The target is an SH3b domain-containing protein from Nitrospinota.

Target sequence: MEELLLDKSHTVHLKPEGEICNRLKQGTRVKIMNKKGNWLHITWRSGKKKGWINCYPQVDQSQSN

Starting antibody Fv, with VH and VL each numbered sequentially: VH: QVQLVQSGAEVKKPGSSVKVSCKASGGDFSSLYISWVRQAPGQGLEWMGWIYVNNGTTNYAQKFQGRVIITADESSNTAYMELNSLKSEDTAVYYCAKRLLILTSGPGGFTLWFLDIWGQGTMVTVSS VL: DIVLTQTPLSLPVSLGDQASISCRSSQSLVDSDGNNYLHWYLQKPGQSPKLLIYKVSNRFSGVPDRFSGSGSGTDFTLKISRVEAEDLGVYFCSQVNKYGQVTFGAGTKLELK

Predicted complex (target, then binder):
């Protein structure tokens, strides 16, 4: 799984377009498990955590964290 | 915690070939992109190419196209750079390095990266 | 081919000085999303290069805040507010284009007067 550096804060979702379950800060390193459209399935904390982040979020998304 | 350890120094004659090894540890080798970068004595850095270990896809700098062959062996966690038809101008330290991908917003989100872990370098001297 | 031109090639300093290093690109380094794909590396004497600054202005992990990067398009600058002995070495700017091709500037040697 290739390592990826987050250049901004991201919300983590249980599934693509699903419920938010976590937030990751800028500078967090994650590993890419797979991709589904604009959604990345990621893992962190040595595989103990996983979820989905949007790599191309819509313009009118929530404004803060 | 990927670490990259390279093979030892080599002395070669003009017209011969050299094959430098780069052994990876502490990570998932098949997921790595490994670049090769050289530095002639007292000179700057010169990117030669990279390999995606997973599928063997390579990308070479135009200057080295046709002379360089970059390969990877998953069974030994080792990448290789072979440079053919050596000349004295090829005298340099040869580095391997792995990319770290940056996620940014937008359609170009996977195109940004830099080289975060470098091997110790391998001196190749080409002389008569 | 994208050419990166660094100035000066040699920068003699005293410890505690401010230092400024320029990198100019032959083509704009802005992608369609507004990201500038320009990075800075430091190679200390006898060592492999190490990343300092990524994407113009972002300090890599462990890089002191006396290092700052700025610029956009074709003109970029690395500044060191107060040079320390461990900052001596050769600084390289670098870019990665959309085809995955990498180029480096020729380097700027930061050295004591």
């Amino acid at each position: 799984m290739e390592e990826l550096l987050l250049d901004k804060s991201h919300t983590v979702h249980l599934k693509p377009e699903g419920e938010i379950c976590n937030r990751l800060k800028q500078g967090t390193r994650v590993k890419i498990m797979n991709k589904k459209g604009n959604w990345l399935h990621i893992t962190w904390r040595s595989g103990k955590k996983k979820g989905w982040i949007n790599c191309y979020p819509q313009v009118d998304q929530s404004q803060s964290n | 915690q990927v670490q990259l350890v390279q093979s030892g120094a080599e002395v070669k004659k003009p017209g011969s070939s050299v094959k430098v090894s780069c052994k990876a540890s502490g990570g998932d080798f098949s997921s790595l992109y490994i670049s090769w970068v050289r530095q002639a004595p007292g000179q700057g850095l010169e990117w030669m190419g990279w390999i995606y270990v997973n599928n063997g896809t390579t990308n070479y700098a135009q200057k080295f196209q046709g002379r360089v062959i970059i390969t990877a062996d998953e069974s030994s966690n080792t990448a290789y750079m072979e440079l053919n038809s050596l000349k004295s101008e090829d005298t340099a330290v040869y580095y391997c390095a792995k990319r770290l991908l940056i996620l940014t917003s937008g359609p170009g989100g996977f195109t940004l990266w830099f080289l975060d872990i470098w091997g110790q370098g391998t001196m190749v001297t080409v002389s008569s | 081919d994208i050419v990166l031109t660094q100035t000066p090639l040699s920068l003699p300093v005293s410890l505690g000085d401010q230092a400024s290093i320029s990198c100019r690109s032959s083509q704009s380094l802005v992608d369609s999303d507004g990201n500038n794909y320009l990075h800075w590396y430091l190679q200390k004497p006898g060592q492999s290069p190490k990343l300092l600054i990524y994407k113009v202005s972002n300090r890599f992990s462990g890089v002191p805040d006396r290092f700052s990067g700025s610029g956009s398009g074709t003109d970029f600058t690395l500044k060191i507010s107060r040079v320390e002995a461990e900052d001596l070495g050769v600084y390289f700017c670098s870019q990665v284009n959309k085809y995955g091709q990498v180029t480096f500037g020729a380097g700027t040697k930061l050295e004591l007067k």

All structures and binding effects here are computed rather than measured, and reflect how a structure prediction model judged each interface.

The first variant pairs VH L100→A with VH L101→Y in CDR-H3. L100 rests against target E3 and L5, while L101 touches target E2 and L4 and forms a backbone hydrogen bond with L5. Computed binding goes down sharply, and the starting sequence remains the working design. No reliable pose emerges. Alanine may leave a gap, or tyrosine may crowd the target strand, but the two effects cannot be separated.

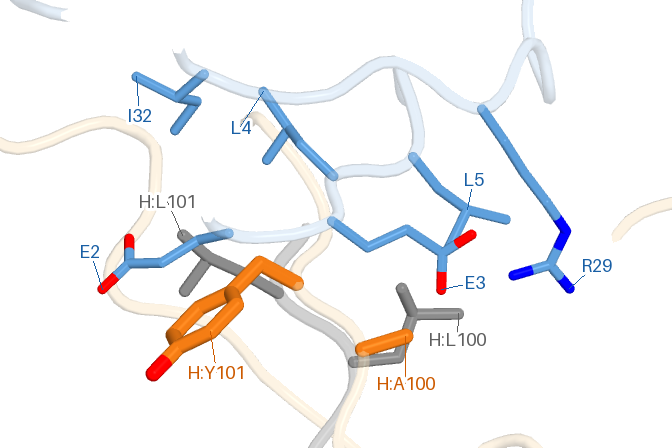
VH L100→A and L101→Y near target E2, E3, L4 and L5, with old side chains gray, new ones orange and target residues blue. Throughout, dashed lines are the polar contacts of just the one model drawn; only those that persist from model to model count as bonds in the text.

VH L100→R changes only the leucine that meets target E3 and L5. This swap is predicted to be very harmful and is dropped. The model again cannot place the antibody with confidence. Arginine might seem a natural partner for E3, but it probably substitutes poorly for a compact hydrophobic group against L5, and it brings a positive charge near target R29.

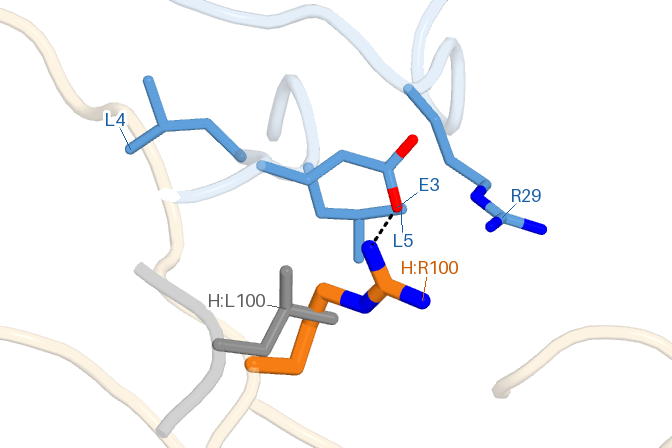
VH L100→R beside target E3, L5 and R29.

In CDR-H1, VH S31→I replaces a serine that touches target M1 and hydrogen bonds to its backbone. The variant scores level with the working design and is not kept. Isoleucine only grazes target M1 and E2. The hydrogen bonds from VH S31 and D28 to M1 disappear, as does the salt bridge from VH K98 to target E3, suggesting that these links contribute little.

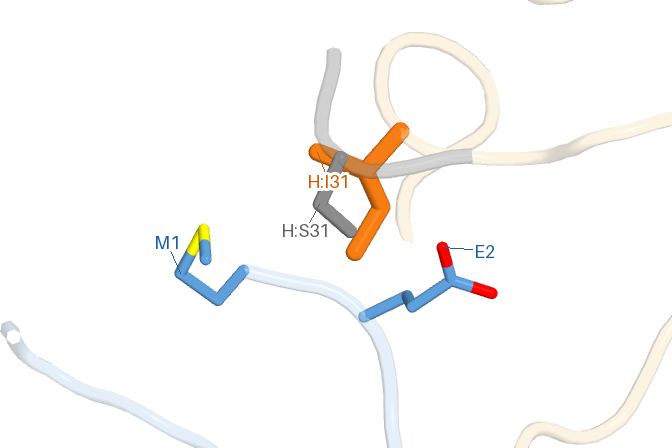
VH S31→I near target M1 and E2.

VH I102→L reshapes a CDR-H3 side chain that lies against target D7. Computed binding holds steady, so isoleucine stays. Leucine reaches target L5 as well as D7, while neighboring VH L103 loses touch with target C55. Either branched hydrophobic residue appears to serve here.

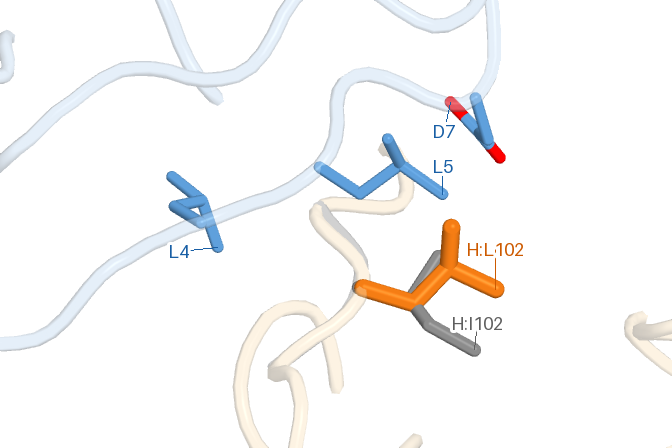
VH I102→L with target L4, L5 and D7.

VH F110→A removes a CDR-H3 ring that contacts target I32, K35, L40 and C55. The swap is predicted to be harmless, though it offers no gain and is set aside. Alanine just brushes target L4, and VH G106 gains a backbone hydrogen bond with target C55. That bond may compensate, or the ring may matter less than its contacts suggest.

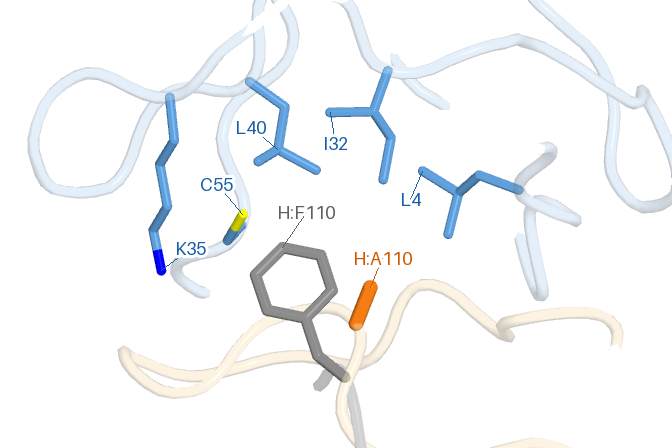
VH F110→A among target L4, I32, K35, L40 and C55.

The next variant combines VH R99→H and VH D116→E. In CDR-H3, R99 forms a salt bridge with target E2, and D116 forms one with target R29 while sitting near the like-charged E3. The pair is predicted to weaken binding greatly and is discarded. There is no dependable pose to inspect. Histidine is shorter than arginine and mostly uncharged, so losing the E2 bridge is a plausible cause, though neither swap is tested alone.

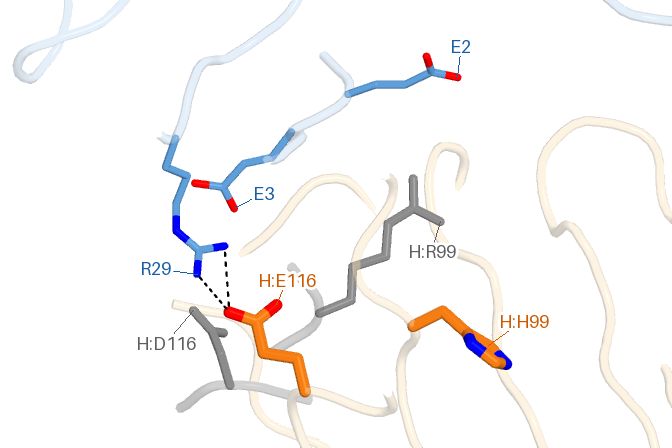
VH R99→H and D116→E with target E2, E3 and R29.

VH T57→N alters a CDR-H2 residue with no lasting target contact. Predicted binding is essentially unchanged, and threonine is retained. Asparagine hydrogen bonds to the backbone of target S62, while VH L103 loses contact with target L40. A bond to what may be a mobile tail seems to be worth little.

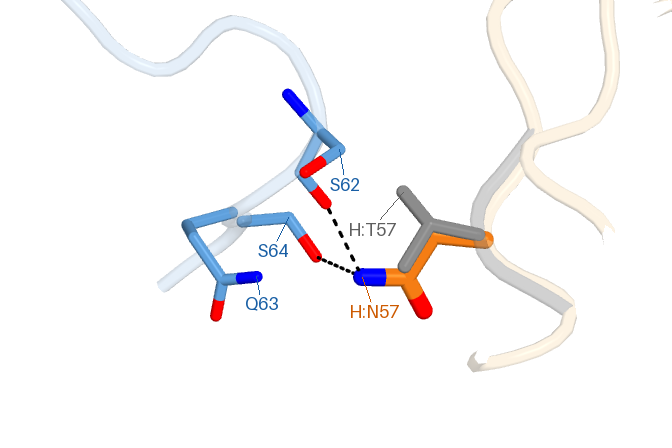
VH T57→N near target S62, Q63 and S64, with the old binder overlaid on the new pose.

VH G109→P is now tried together with VH D116→E. G109, in CDR-H3, has no consistent contact, and D116 pairs with target R29 close to E3. This combination is predicted to boost binding and becomes the working design. Proline lightly touches target K35, glutamate keeps the R29 bridge and remains near E3, and VH K98 loses its bridge to E3. Proline may stiffen the loop, or the longer acid may reach R29 more comfortably, but neither can be credited alone. Since E116 is acceptable here, suspicion for the earlier pair's decline falls more on R99→H.

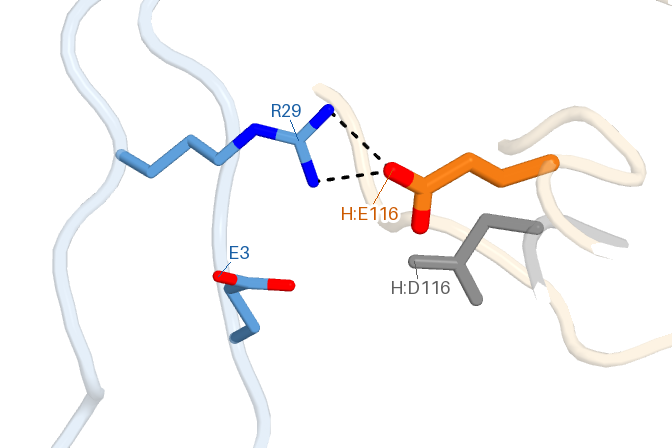
VH D116→E beside target E3 and R29.

VH L100→F puts an aromatic ring in place of the leucine against target E3 and L5. The variant scores far below the working design, so leucine stays. Phenylalanine keeps those contacts and adds target R29, but its surroundings change. VL F60 meets target L5, VH F114 and VL Y54 lose it, and the salt bridge from VL K55 to target D7 breaks. Together with the other swaps at this position, this suggests a snug site that needs leucine's size as well as its hydrophobicity.

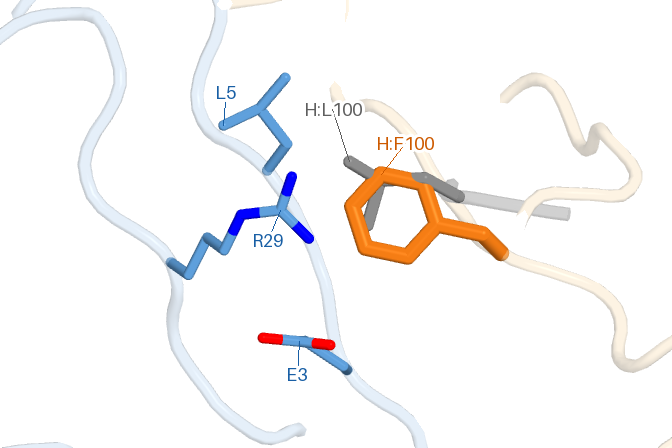
VH L100→F against target E3, L5 and R29.

Another variant carries VH S31→R and VH G108→D. S31 touches target M1, while G108 in CDR-H3 makes no regular contact. Computed binding hardly moves, and neither swap is carried forward. Arginine lies against M1 and hydrogen bonds to its backbone, and the aspartate finds no partner. VH S105 gains a hydrogen bond to target K8 as VH D28 loses its bond to M1, so the changes may amount to an even trade at the edges.

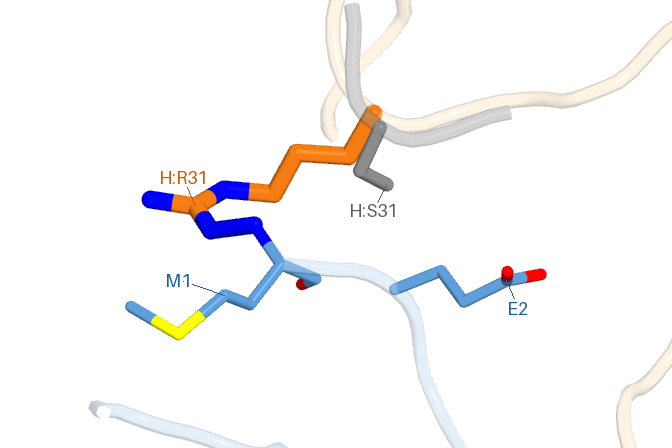
VH S31→R near target M1 and E2.

VH L103→F enlarges a CDR-H3 residue that contacts target L4, L6, H10 and C55 and shares a backbone hydrogen bond with L5. Computed binding goes up, and F103 joins the working design. The ring retains these interactions and extends to target L40 and I53, while its backbone gains a hydrogen bond with target D7. It probably fills a largely hydrophobic pocket that leucine only partly occupies.

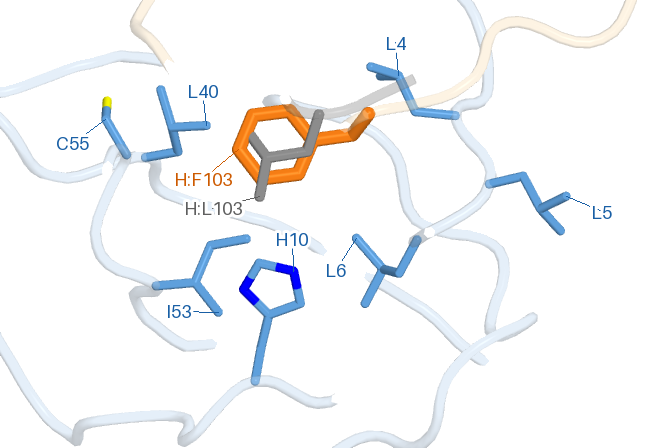
VH L103→F among target L4, L6, H10, L40, I53 and C55.

In CDR-L3, VL Y99→N replaces a tyrosine that has no persistent contact with the target. The swap is predicted to diminish binding and is rejected. Asparagine does not engage the target either, so the contacts offer no explanation. The tyrosine might help support the antibody's own loops.

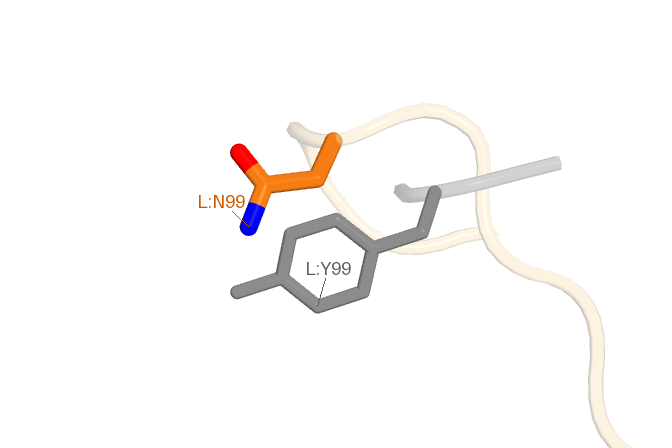
VL Y99→N, with no target residue close enough to be drawn.

VH G106→D adds a side chain to the CDR-H3 glycine whose backbone now hydrogen bonds with target C55. This variant scores below the working design, and glycine is kept. Aspartate makes no stable contact, and the C55 bond is gone. Also lost are the contact of VH T104 and the backbone bond of VH F103 with target D7, and the contact of VH F110 with target L4. Glycine likely allows a loop shape that aspartate disfavors.

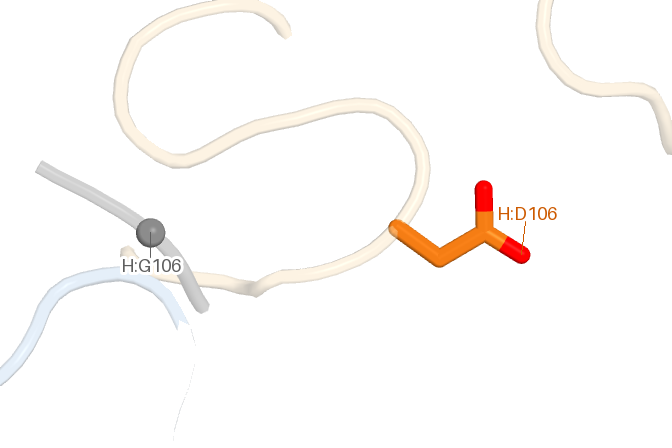
VH G106→D with the old binder overlaid on the new pose and no target residue near enough to be drawn.

VH F103→V shrinks the side chain that meets target L4, L6, H10, L40, I53 and C55. The change is predicted to be harmful and is not adopted. Valine keeps the backbone bond to target L5, but its side chain reaches only L4 and L6, and VH G106 loses its bond to C55. A short side chain apparently leaves much of the pocket empty.

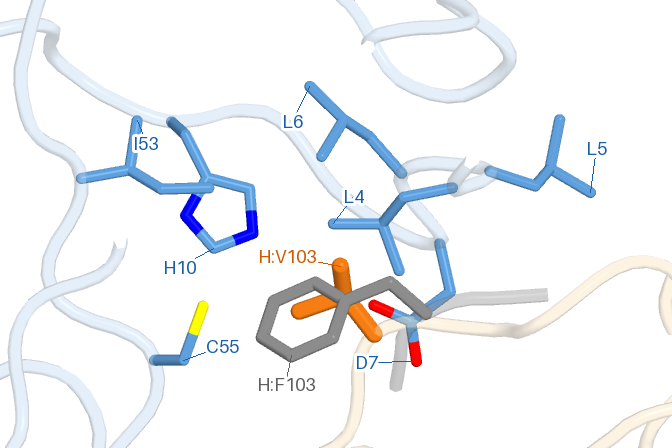
VH F103→V with target L4, L6, H10, I53 and C55.

VL Y54→P changes a framework tyrosine that rests on target L5. The swap is predicted to strengthen binding and enters the working design. Proline itself has no steady target contact. Instead, VH I102 picks up target L5 and D7, while VH F103 loses target L6 and trades its backbone bond with D7 for a packing contact. Removing the bulky ring may let the target settle differently against CDR-H3, although the contacts do not clearly account for the gain.

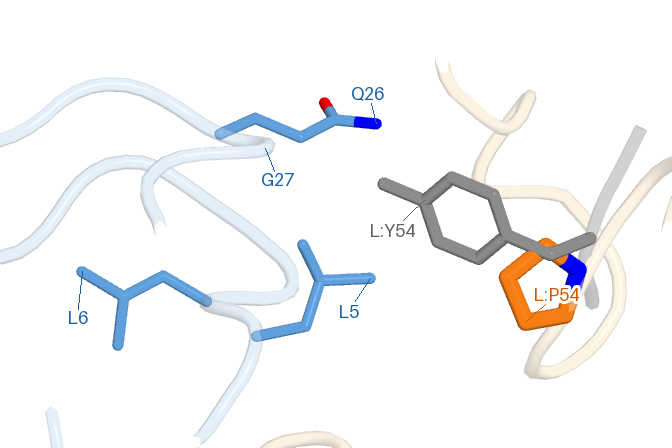
VL Y54→P near target L5, L6 and Q26.

VH F103→L restores the original leucine where the ring now touches target L4, D7, H10, I53, C55 and P57. Computed binding falls steeply, so phenylalanine stays. Leucine holds on to target L4, H10 and the backbone bond with L5, but loses the rest, and a regained salt bridge from VH K98 to target E3 does not make up for it. As with valine, incomplete filling of the pocket is the likely reason.

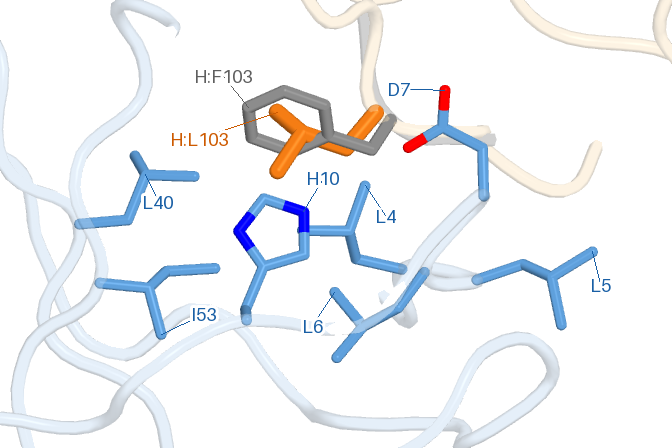
VH F103→L among target L4, L5, D7, H10 and I53.

The best design carries VH L103→F, G109→P and D116→E, together with VL Y54→P. It has a confidently modelled interface and is predicted to bind far better than the starting antibody.

Final sequence: VH: QVQLVQSGAEVKKPGSSVKVSCKASGGDFSSLYISWVRQAPGQGLEWMGWIYVNNGTTNYAQKFQGRVIITADESSNTAYMELNSLKSEDTAVYYCAKRLLIFTSGPGPFTLWFLEIWGQGTMVTVSS VL: DIVLTQTPLSLPVSLGDQASISCRSSQSLVDSDGNNYLHWYLQKPGQSPKLLIPKVSNRFSGVPDRFSGSGSGTDFTLKISRVEAEDLGVYFCSQVNKYGQVTFGAGTKLELK

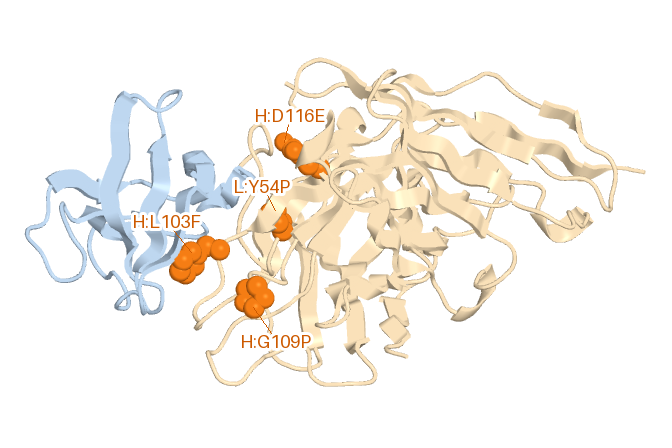
The whole final complex, with the target pale blue, the antibody pale orange and side chains that differ from the start shown as orange spheres.

For this target, the predictions favor a CDR-H3 that runs along the strand from target E3 to L6, with VH L101 and F103 hydrogen bonding to the backbone of L5. The clearest side-chain preferences are leucine at VH 100, against target E3 and L5, and a large aromatic at VH 103, in the pocket lined by target L4, H10, I53, C55 and P57. Glycine suits VH 106, next to target C55. Salt bridges flank this core: VH R99 with target E2, VH E116 with target R29, and VL K55 with target D7. The model also prefers proline to tyrosine at VL 54, and favors VH P109 and E116 as a pair.

The changes to avoid are a charged or bulkier residue at VH 100, a smaller one at VH 103, aspartate at VH 106, asparagine at VL 99 and, less certainly, loss of arginine at VH 99. VH 31, 57, 102 and 110 tolerate the swaps tried, and added contacts with the target's ends bring no predicted benefit.